Client: The binder covers the peptide groove and a neighbouring patch of a PDZ domain-containing protein from Strongylidae.

The target is: MPIYLTILGGPPWGMRLGNDQELRPIIARTLSNGRAAKEGVKPGDVLQSVNNIPVFTCKQAHALIQKSHGKLRLGIAK

The starting minibinder, 89 residues long, is: SVEEFEVLSDLEAIAGKKTAELLLRGPRTGKEEIAHAVMISQTGDLAFRYKATLPDGREVIVVVYLDENGRWRADAVLAADLSKQQVDV

Here is the predicted structure of the unmutated complex.
Amino acid sequence: MPIYLTILGGPPWGMRLGNDQELRPIIARTLSNGRAAKEGVKPGDVLQSVNNIPVFTCKQAHALIQKSHGKLRLGIAK
Amino acid sequence: SVEEFEVLSDLEAIAGKKTAELLLRGPRTGKEEIAHAVMISQTGDLAFRYKATLPDGREVIVVVYLDENGRWRADAVLAADLSKQQVDV
Repeated sequence: MPIYLTILGGPPWGMRLGNDQELRPIIARTLSNGRAAKEGVKPGDVLQSVNNIPVFTCKQAHALIQKSHGKLRLGIAK
Repeated sequence: SVEEFEVLSDLEAIAGKKTAELLLRGPRTGKEEIAHAVMISQTGDLAFRYKATLPDGREVIVVVYLDENGRWRADAVLAADLSKQQVDV
């Protein structure tokens, strides 16, 4: 049941990526009043896609996020 | 039969090539690497995740997945290092 969010403005997006116990990419932290937090990204969210590309590890997600410029579309599961 | 792709993984760096190949070929089920790829494709899943114990006793978490370029990849992390792998974006 993914939720899709779009964050504008370019980096820094205001979030820290980490892993859960199965190496799923998760949001470990968000910067208060940062771009991601303002769009409703919260710690514990599981990252399922970056710019409509399915992601399965934090390493993969990070690489795709770094290719984003002014717009970042995330698929997340709460 | 699923056409084999090169698997690129941190697991080779952690465990060495022979151990990494055994783990990726799926000795957990007693089946060959092809059986892993077939199982993933038959379920429609793009990733397979598992935990394994290396010969030296360290626990490793492995993800085998189909990347955005259509290439099968494997990422791995020692279980003890999970909390250390964070990145700010």

Consultant: Every structure and binding outcome here is computed, not measured. The binder's tail pairs with the target strand in the groove, while its sheet lies across target E22, L23, F56 and T57.

Client: Binder I61 rests on target E22, D75 hydrogen-bonds to target T57, and A76 grazes target L23. Would it bind better or worse after I61Y+D75R+A76Q?

Consultant: Far worse, by prediction. No reliable pose emerges. The larger side chains may crowd the sheet's face.

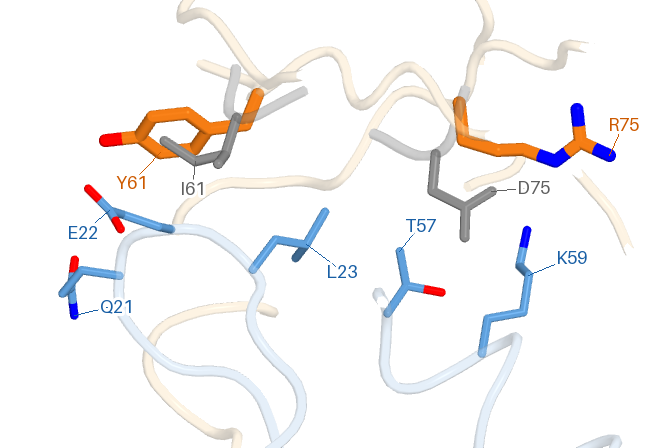
I61Y and D75R laid onto the parent's pose by target Q21, E22, L23, T57 and K59, with old side chains gray, new ones orange and target residues blue. In every panel, a dashed line is a polar contact in that particular model; only those that persist from model to model count as bonds in the text.

Client: Binder Y65 covers target F56, T57 and Q60, Q85's backbone bonds to target N19, and Q86 touches target R16. Does Y65V+Q85L+Q86Y compromise recognition?

Consultant: Yes, predicted recognition suffers. The tail contacts persist, but V65 reaches only target F56, and binder E68 and D75 lose their hydrogen bonds. Valine may be too short.

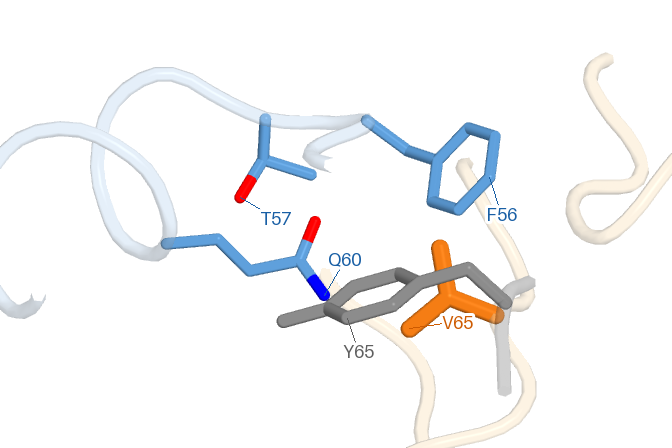
Y65V beside target F56, T57 and Q60.

Client: Binder E68 bonds to target Q60, D75 to target T57, and L82 leans on target Q21. Does binding rise after E68A+D75A+L82P?

Consultant: No, predicted binding falls steeply, leaving no trustworthy pose. Proline could distort the binder's helix, though the changes aren't separated.

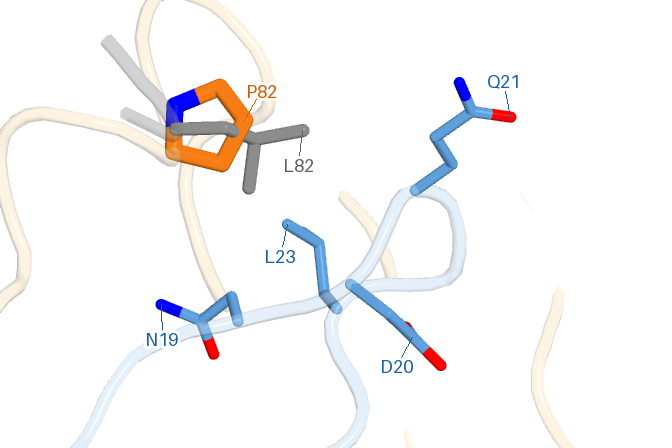
L82P beside target N19, D20, Q21 and L23.

Client: Binder I14, D45 and R71 make no lasting target contact. How would you classify binding after I14T+D45N+R71K?

Consultant: Greatly increased in the prediction, so this mutant becomes the parent. The new residues also stay off the target, but binder E4 gains a salt bridge to target K59, while binder I40 and S41 engage target E22. The effect looks indirect, and no single change can take credit.

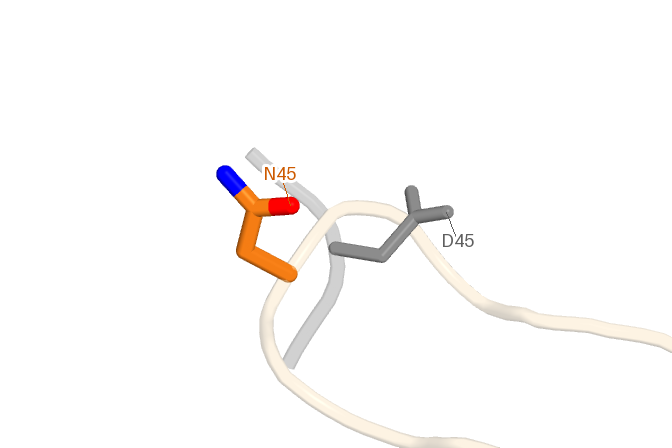
D45N, with no target residue close enough to draw.

Client: Binder E68 touches target I53 and bonds to target Q60. Better or worse after E68A?

Consultant: Neither, predicted binding is similar. Alanine only brushes target I53, so the bond seems dispensable.

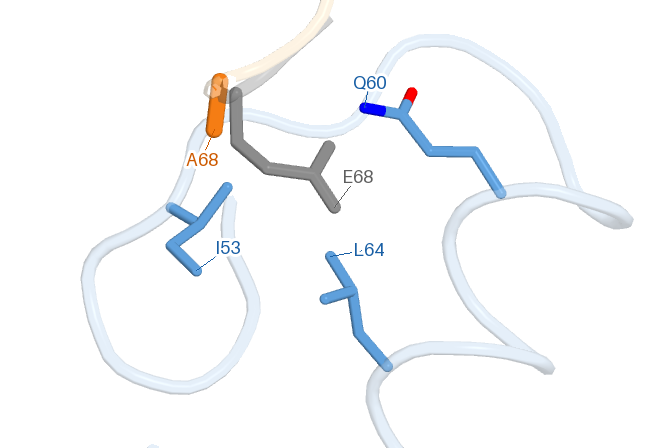
E68A beside target I53, Q60 and L64.

Client: Binder L66 grazes target F56. Does L66E compromise recognition?

Consultant: No, modelled recognition is unaffected. Glutamate grazes it too, though binder E68 loses its bond. This peripheral position apparently tolerates charge.

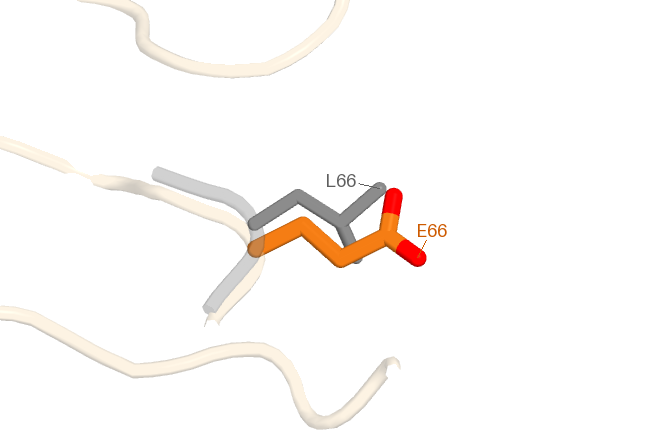
L66E, with no target residue within drawing range.

Client: Binder E6, in a loop, has no steady target partner. Does binding rise after E6D?

Consultant: No, it is predicted to fall sharply. D6 has no partner either, but the recently gained contacts of binder E4, I40 and S41 vanish. The shorter side chain may shift the loop; direct contacts don't explain it.

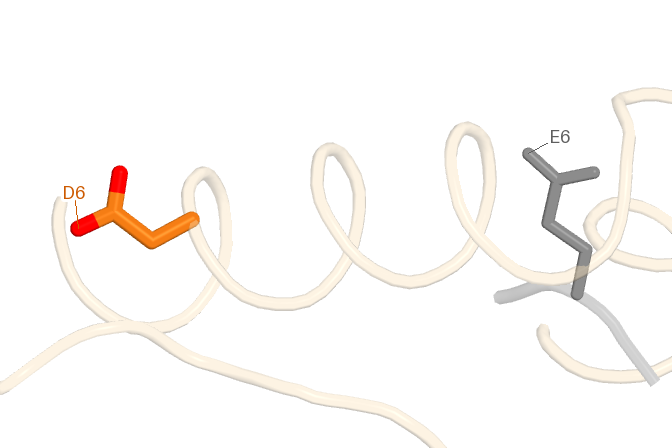
E6D, with the parent laid onto the new pose and no target residue nearby.

Client: Binder L46 rests on target F56. How does L46G classify?

Consultant: Unchanged, as modelled. Glycine hardly reaches target F56, and binder L82 loses a backbone bond, but binder R49 gains one to target L23's backbone. The leucine seems optional.

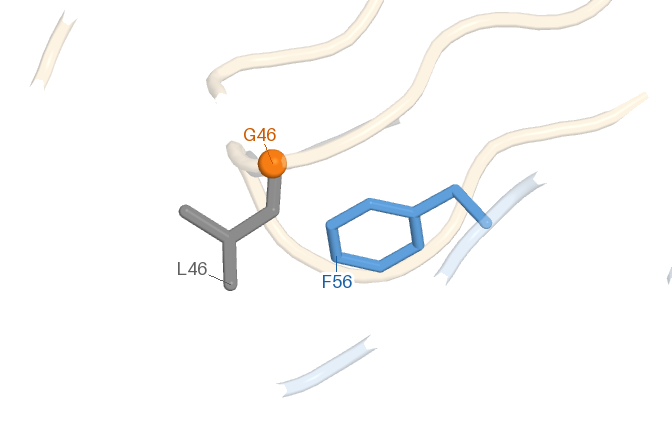
L46G beside target F56.

Client: Binder E68 still meets target I53 and Q60. Better or worse after E68Q?

Consultant: Neither, it should be similar in the model. Glutamine keeps only the target I53 contact, again suggesting the charge matters little.

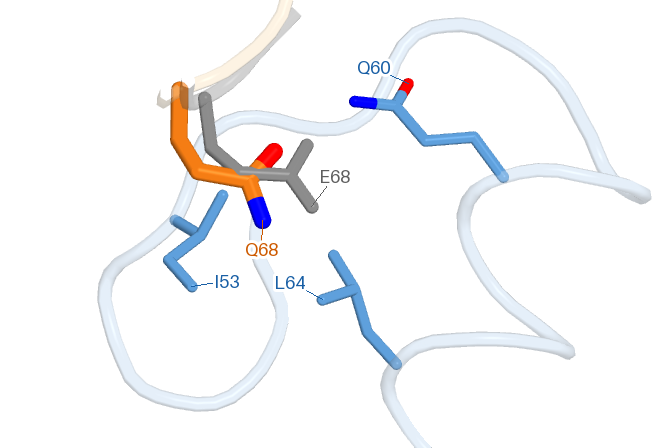
E68Q beside target I53, Q60 and L64.

Client: Binder L82 lies against target Q21 and L23, its backbone bonded to target N19. Does L82G compromise recognition?

Consultant: No, predicted recognition improves, making this the parent. The backbone bond survives, binder D88 settles against target R16, and binder E68 releases target Q60. Glycine may let the tail seat more easily.

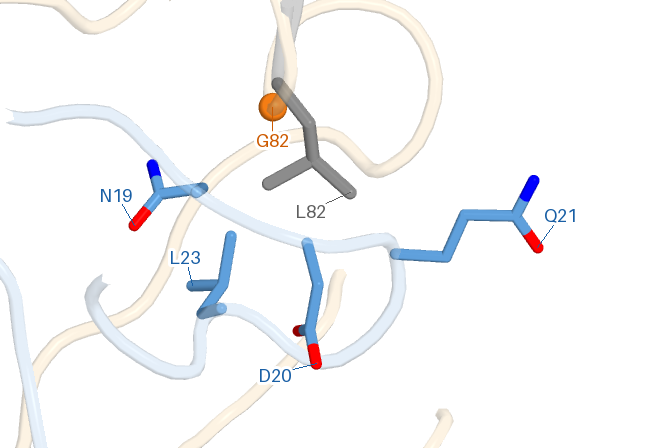
L82G beside target N19, D20, Q21 and L23.

Client: Binder R49 bonds to the backbone of target E22 and F56, near like-charged target R24. E68 touches target I53, and Q86 target R16. Does binding rise after R49Y+E68D+Q86Y?

Consultant: No, predicted binding falls. D68 and Y86 keep those contacts, while Y49 loses the bond to target E22. Arginine's reach to backbone oxygens may outweigh the repulsion.

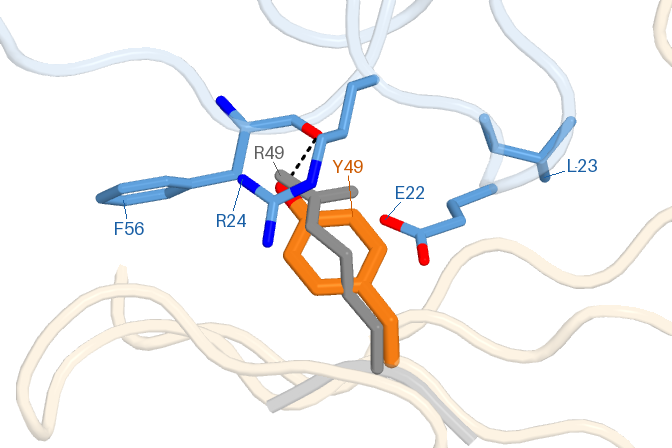
R49Y beside target E22, L23, R24 and F56.

Client: Binder V63 sits on target L23 and T57, Y65 spans target F56, T57 and Q60, and D88 salt-bridges target R16. How does V63W+Y65L+D88S classify?

Consultant: Greatly decreased, by prediction. W63 trades target L23 for F56, L65 keeps only target F56, and the salt bridge goes. Poorer fit and lost charge pairing could both contribute.

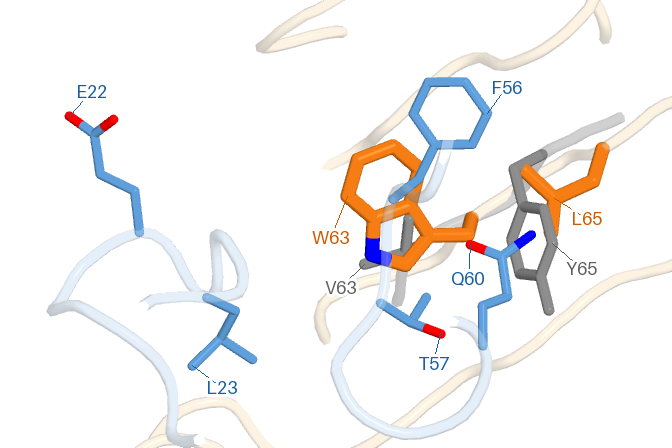
V63W and Y65L beside target E22, L23, F56, T57 and Q60.

Client: Binder E68 touches target I53, G82 bonds to target N19, and terminal V89 nestles among target M15, L17 and I65. Better or worse after E68I+G82P+V89D?

Consultant: Much worse, the model suggests. I68 keeps its contact, but P82 loses its bond, and D89 abandons target L17 and I65. A charge probably suits that greasy pocket poorly, and proline is suspect again.

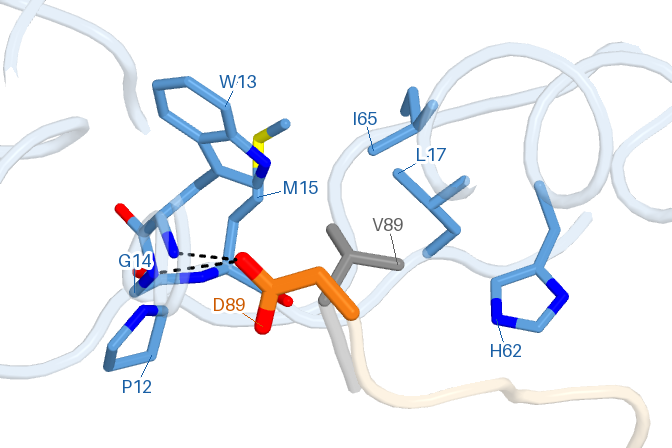
V89D beside target P12, W13, G14, M15, L17, H62 and I65.

Client: Binder R49 holds the backbone of target E22 and F56, D75 bonds to target T57, and G82 to target N19. Does R49G+D75E+G82R compromise recognition?

Consultant: Yes, severely in the prediction. E75 keeps its bond and R82 switches to target D20, but G49 loses its bonds, as does binder S41. Removing the arginine plausibly loosens the sheet's hold.

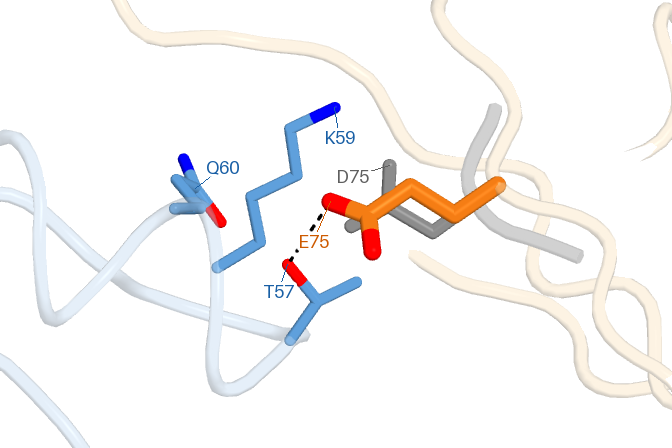
D75E beside target T57, K59 and Q60.

Client: Binder E4 pairs with target K59, I61 touches target E22 and L23, and V87 rests on target L17 and H62. Does binding rise after E4K+I61Q+V87T?

Consultant: No, predicted binding plunges. T87 keeps its contacts and Q61 bonds to target Q21's backbone, but the salt bridge and binder D75's bond disappear. Charge reversal and polar groups on a nonpolar surface are both possible causes.

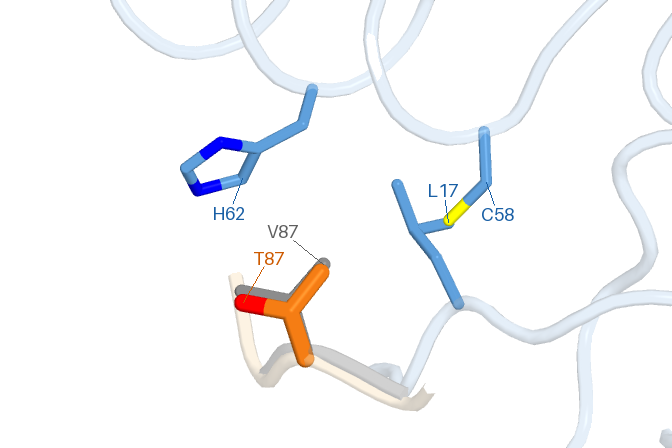
V87T beside target L17, C58 and H62.

Client: Binder R49 bonds to the backbone of target E22 and F56, E68 touches target I53, and Q85 bonds to target N19. How does R49M+E68M+Q85H classify?

Consultant: Strongly decreased, as computed. M68 keeps its contact, but M49 merely touches target L23 and H85 target C58. Binder I40 and S41 let go too. The lost hydrogen bonds likely matter.

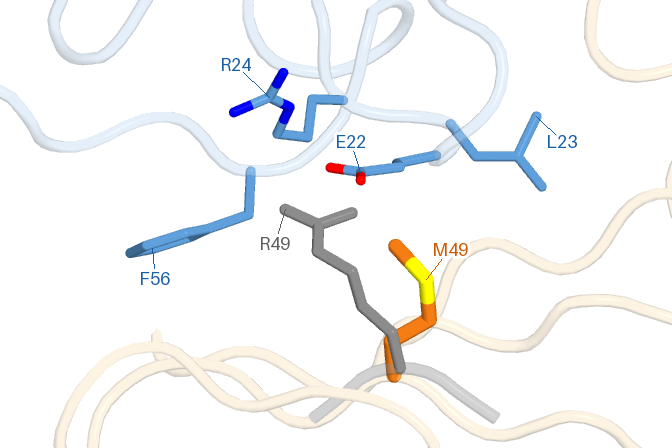
R49M beside target E22, L23, R24 and F56.

Client: Binder D67 brushes target Q60. Better or worse after D67N?

Consultant: Neither, predicted binding is similar. Asparagine brushes it too, and binder E68 regains its bond there, apparently to little effect.

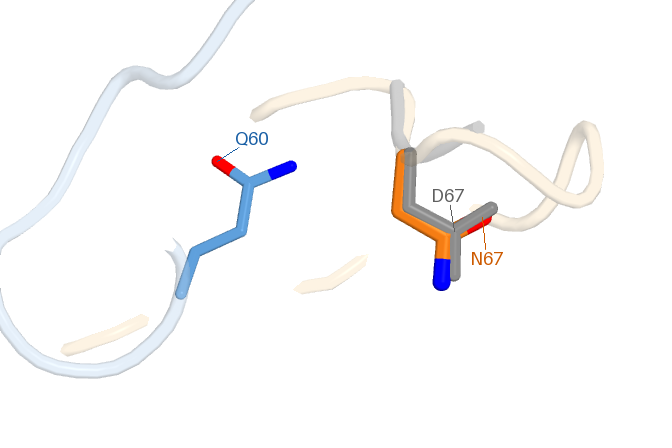
D67N beside target Q60.

Client: Binder P27 has no steady partner, D75 bonds to target T57, and G82 to target N19. Does P27K+D75A+G82L compromise recognition?

Consultant: No, modelled recognition holds. K27 nears like-charged target K59, A75 loses its bond, and L82 regains its packing. The aspartate seems nonessential, and glycine's advantage may depend on context.

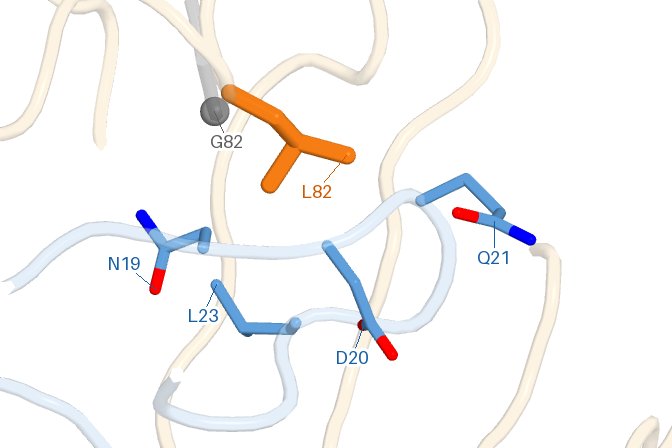
G82L beside target N19, D20, Q21 and L23.

Client: Binder Y65 covers target F56, T57 and Q60, L66 grazes target F56, and Q85 bonds to target N19. Does binding rise after Y65F+L66I+Q85T?

Consultant: No, it is predicted to fall. All those contacts persist, although binder D88 packs less against target R16. The contacts leave the drop largely unexplained.

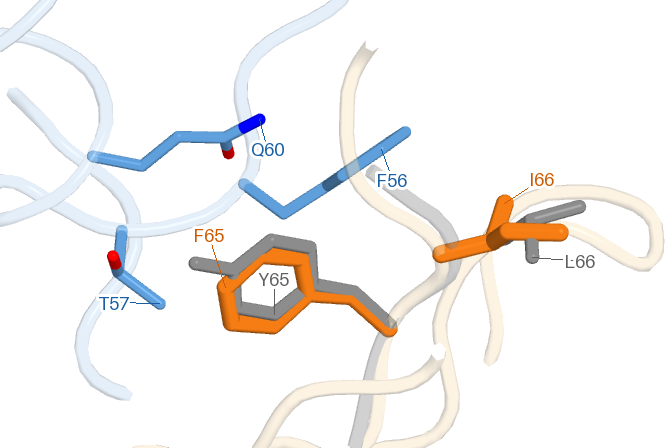
Y65F and L66I beside target F56, T57 and Q60.

Client: Which design comes out best, and what does this target want?

Consultant: The best carries I14T+D45N+R71K+L82G and is predicted to bind far better than the start: SVEEFEVLSDLEATAGKKTAELLLRGPRTGKEEIAHAVMISQTGNLAFRYKATLPDGREVIVVVYLDENGKWRADAVLAADGSKQQVDV

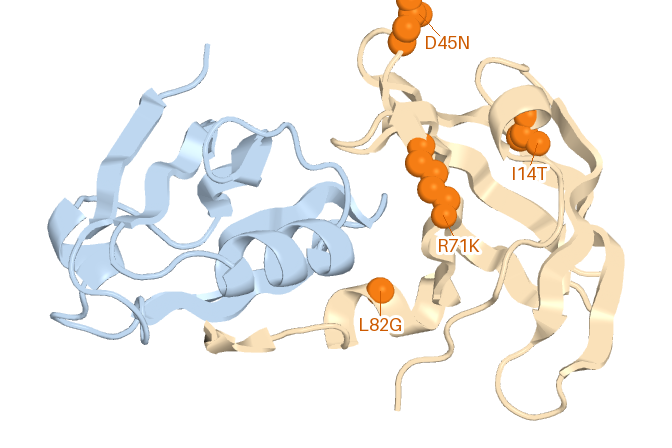
The final complex, target pale blue and binder pale orange, with changed side chains as orange spheres.

The predictions favor a tail paired with the groove's strand, with nonpolar V87 and V89 against target L17, and acidic D88 facing target R16. On the binder's sheet they favor compact hydrophobic residues at 61 and 63 over target L23, tyrosine at 65 over target F56, and arginine at 49 reaching the target backbone. Binder E4 near target K59 and S41 near target E22 complete the interface. These preferences come mostly from combined changes, so they remain inferences.

Single changes support keeping binder E6 and using glycine at 82, while 46 and 66 to 68 appear tolerant. The predictions argue against shortening E6 and, less certainly, against proline at 82, a charged side chain at 89, or replacing R49 or Y65.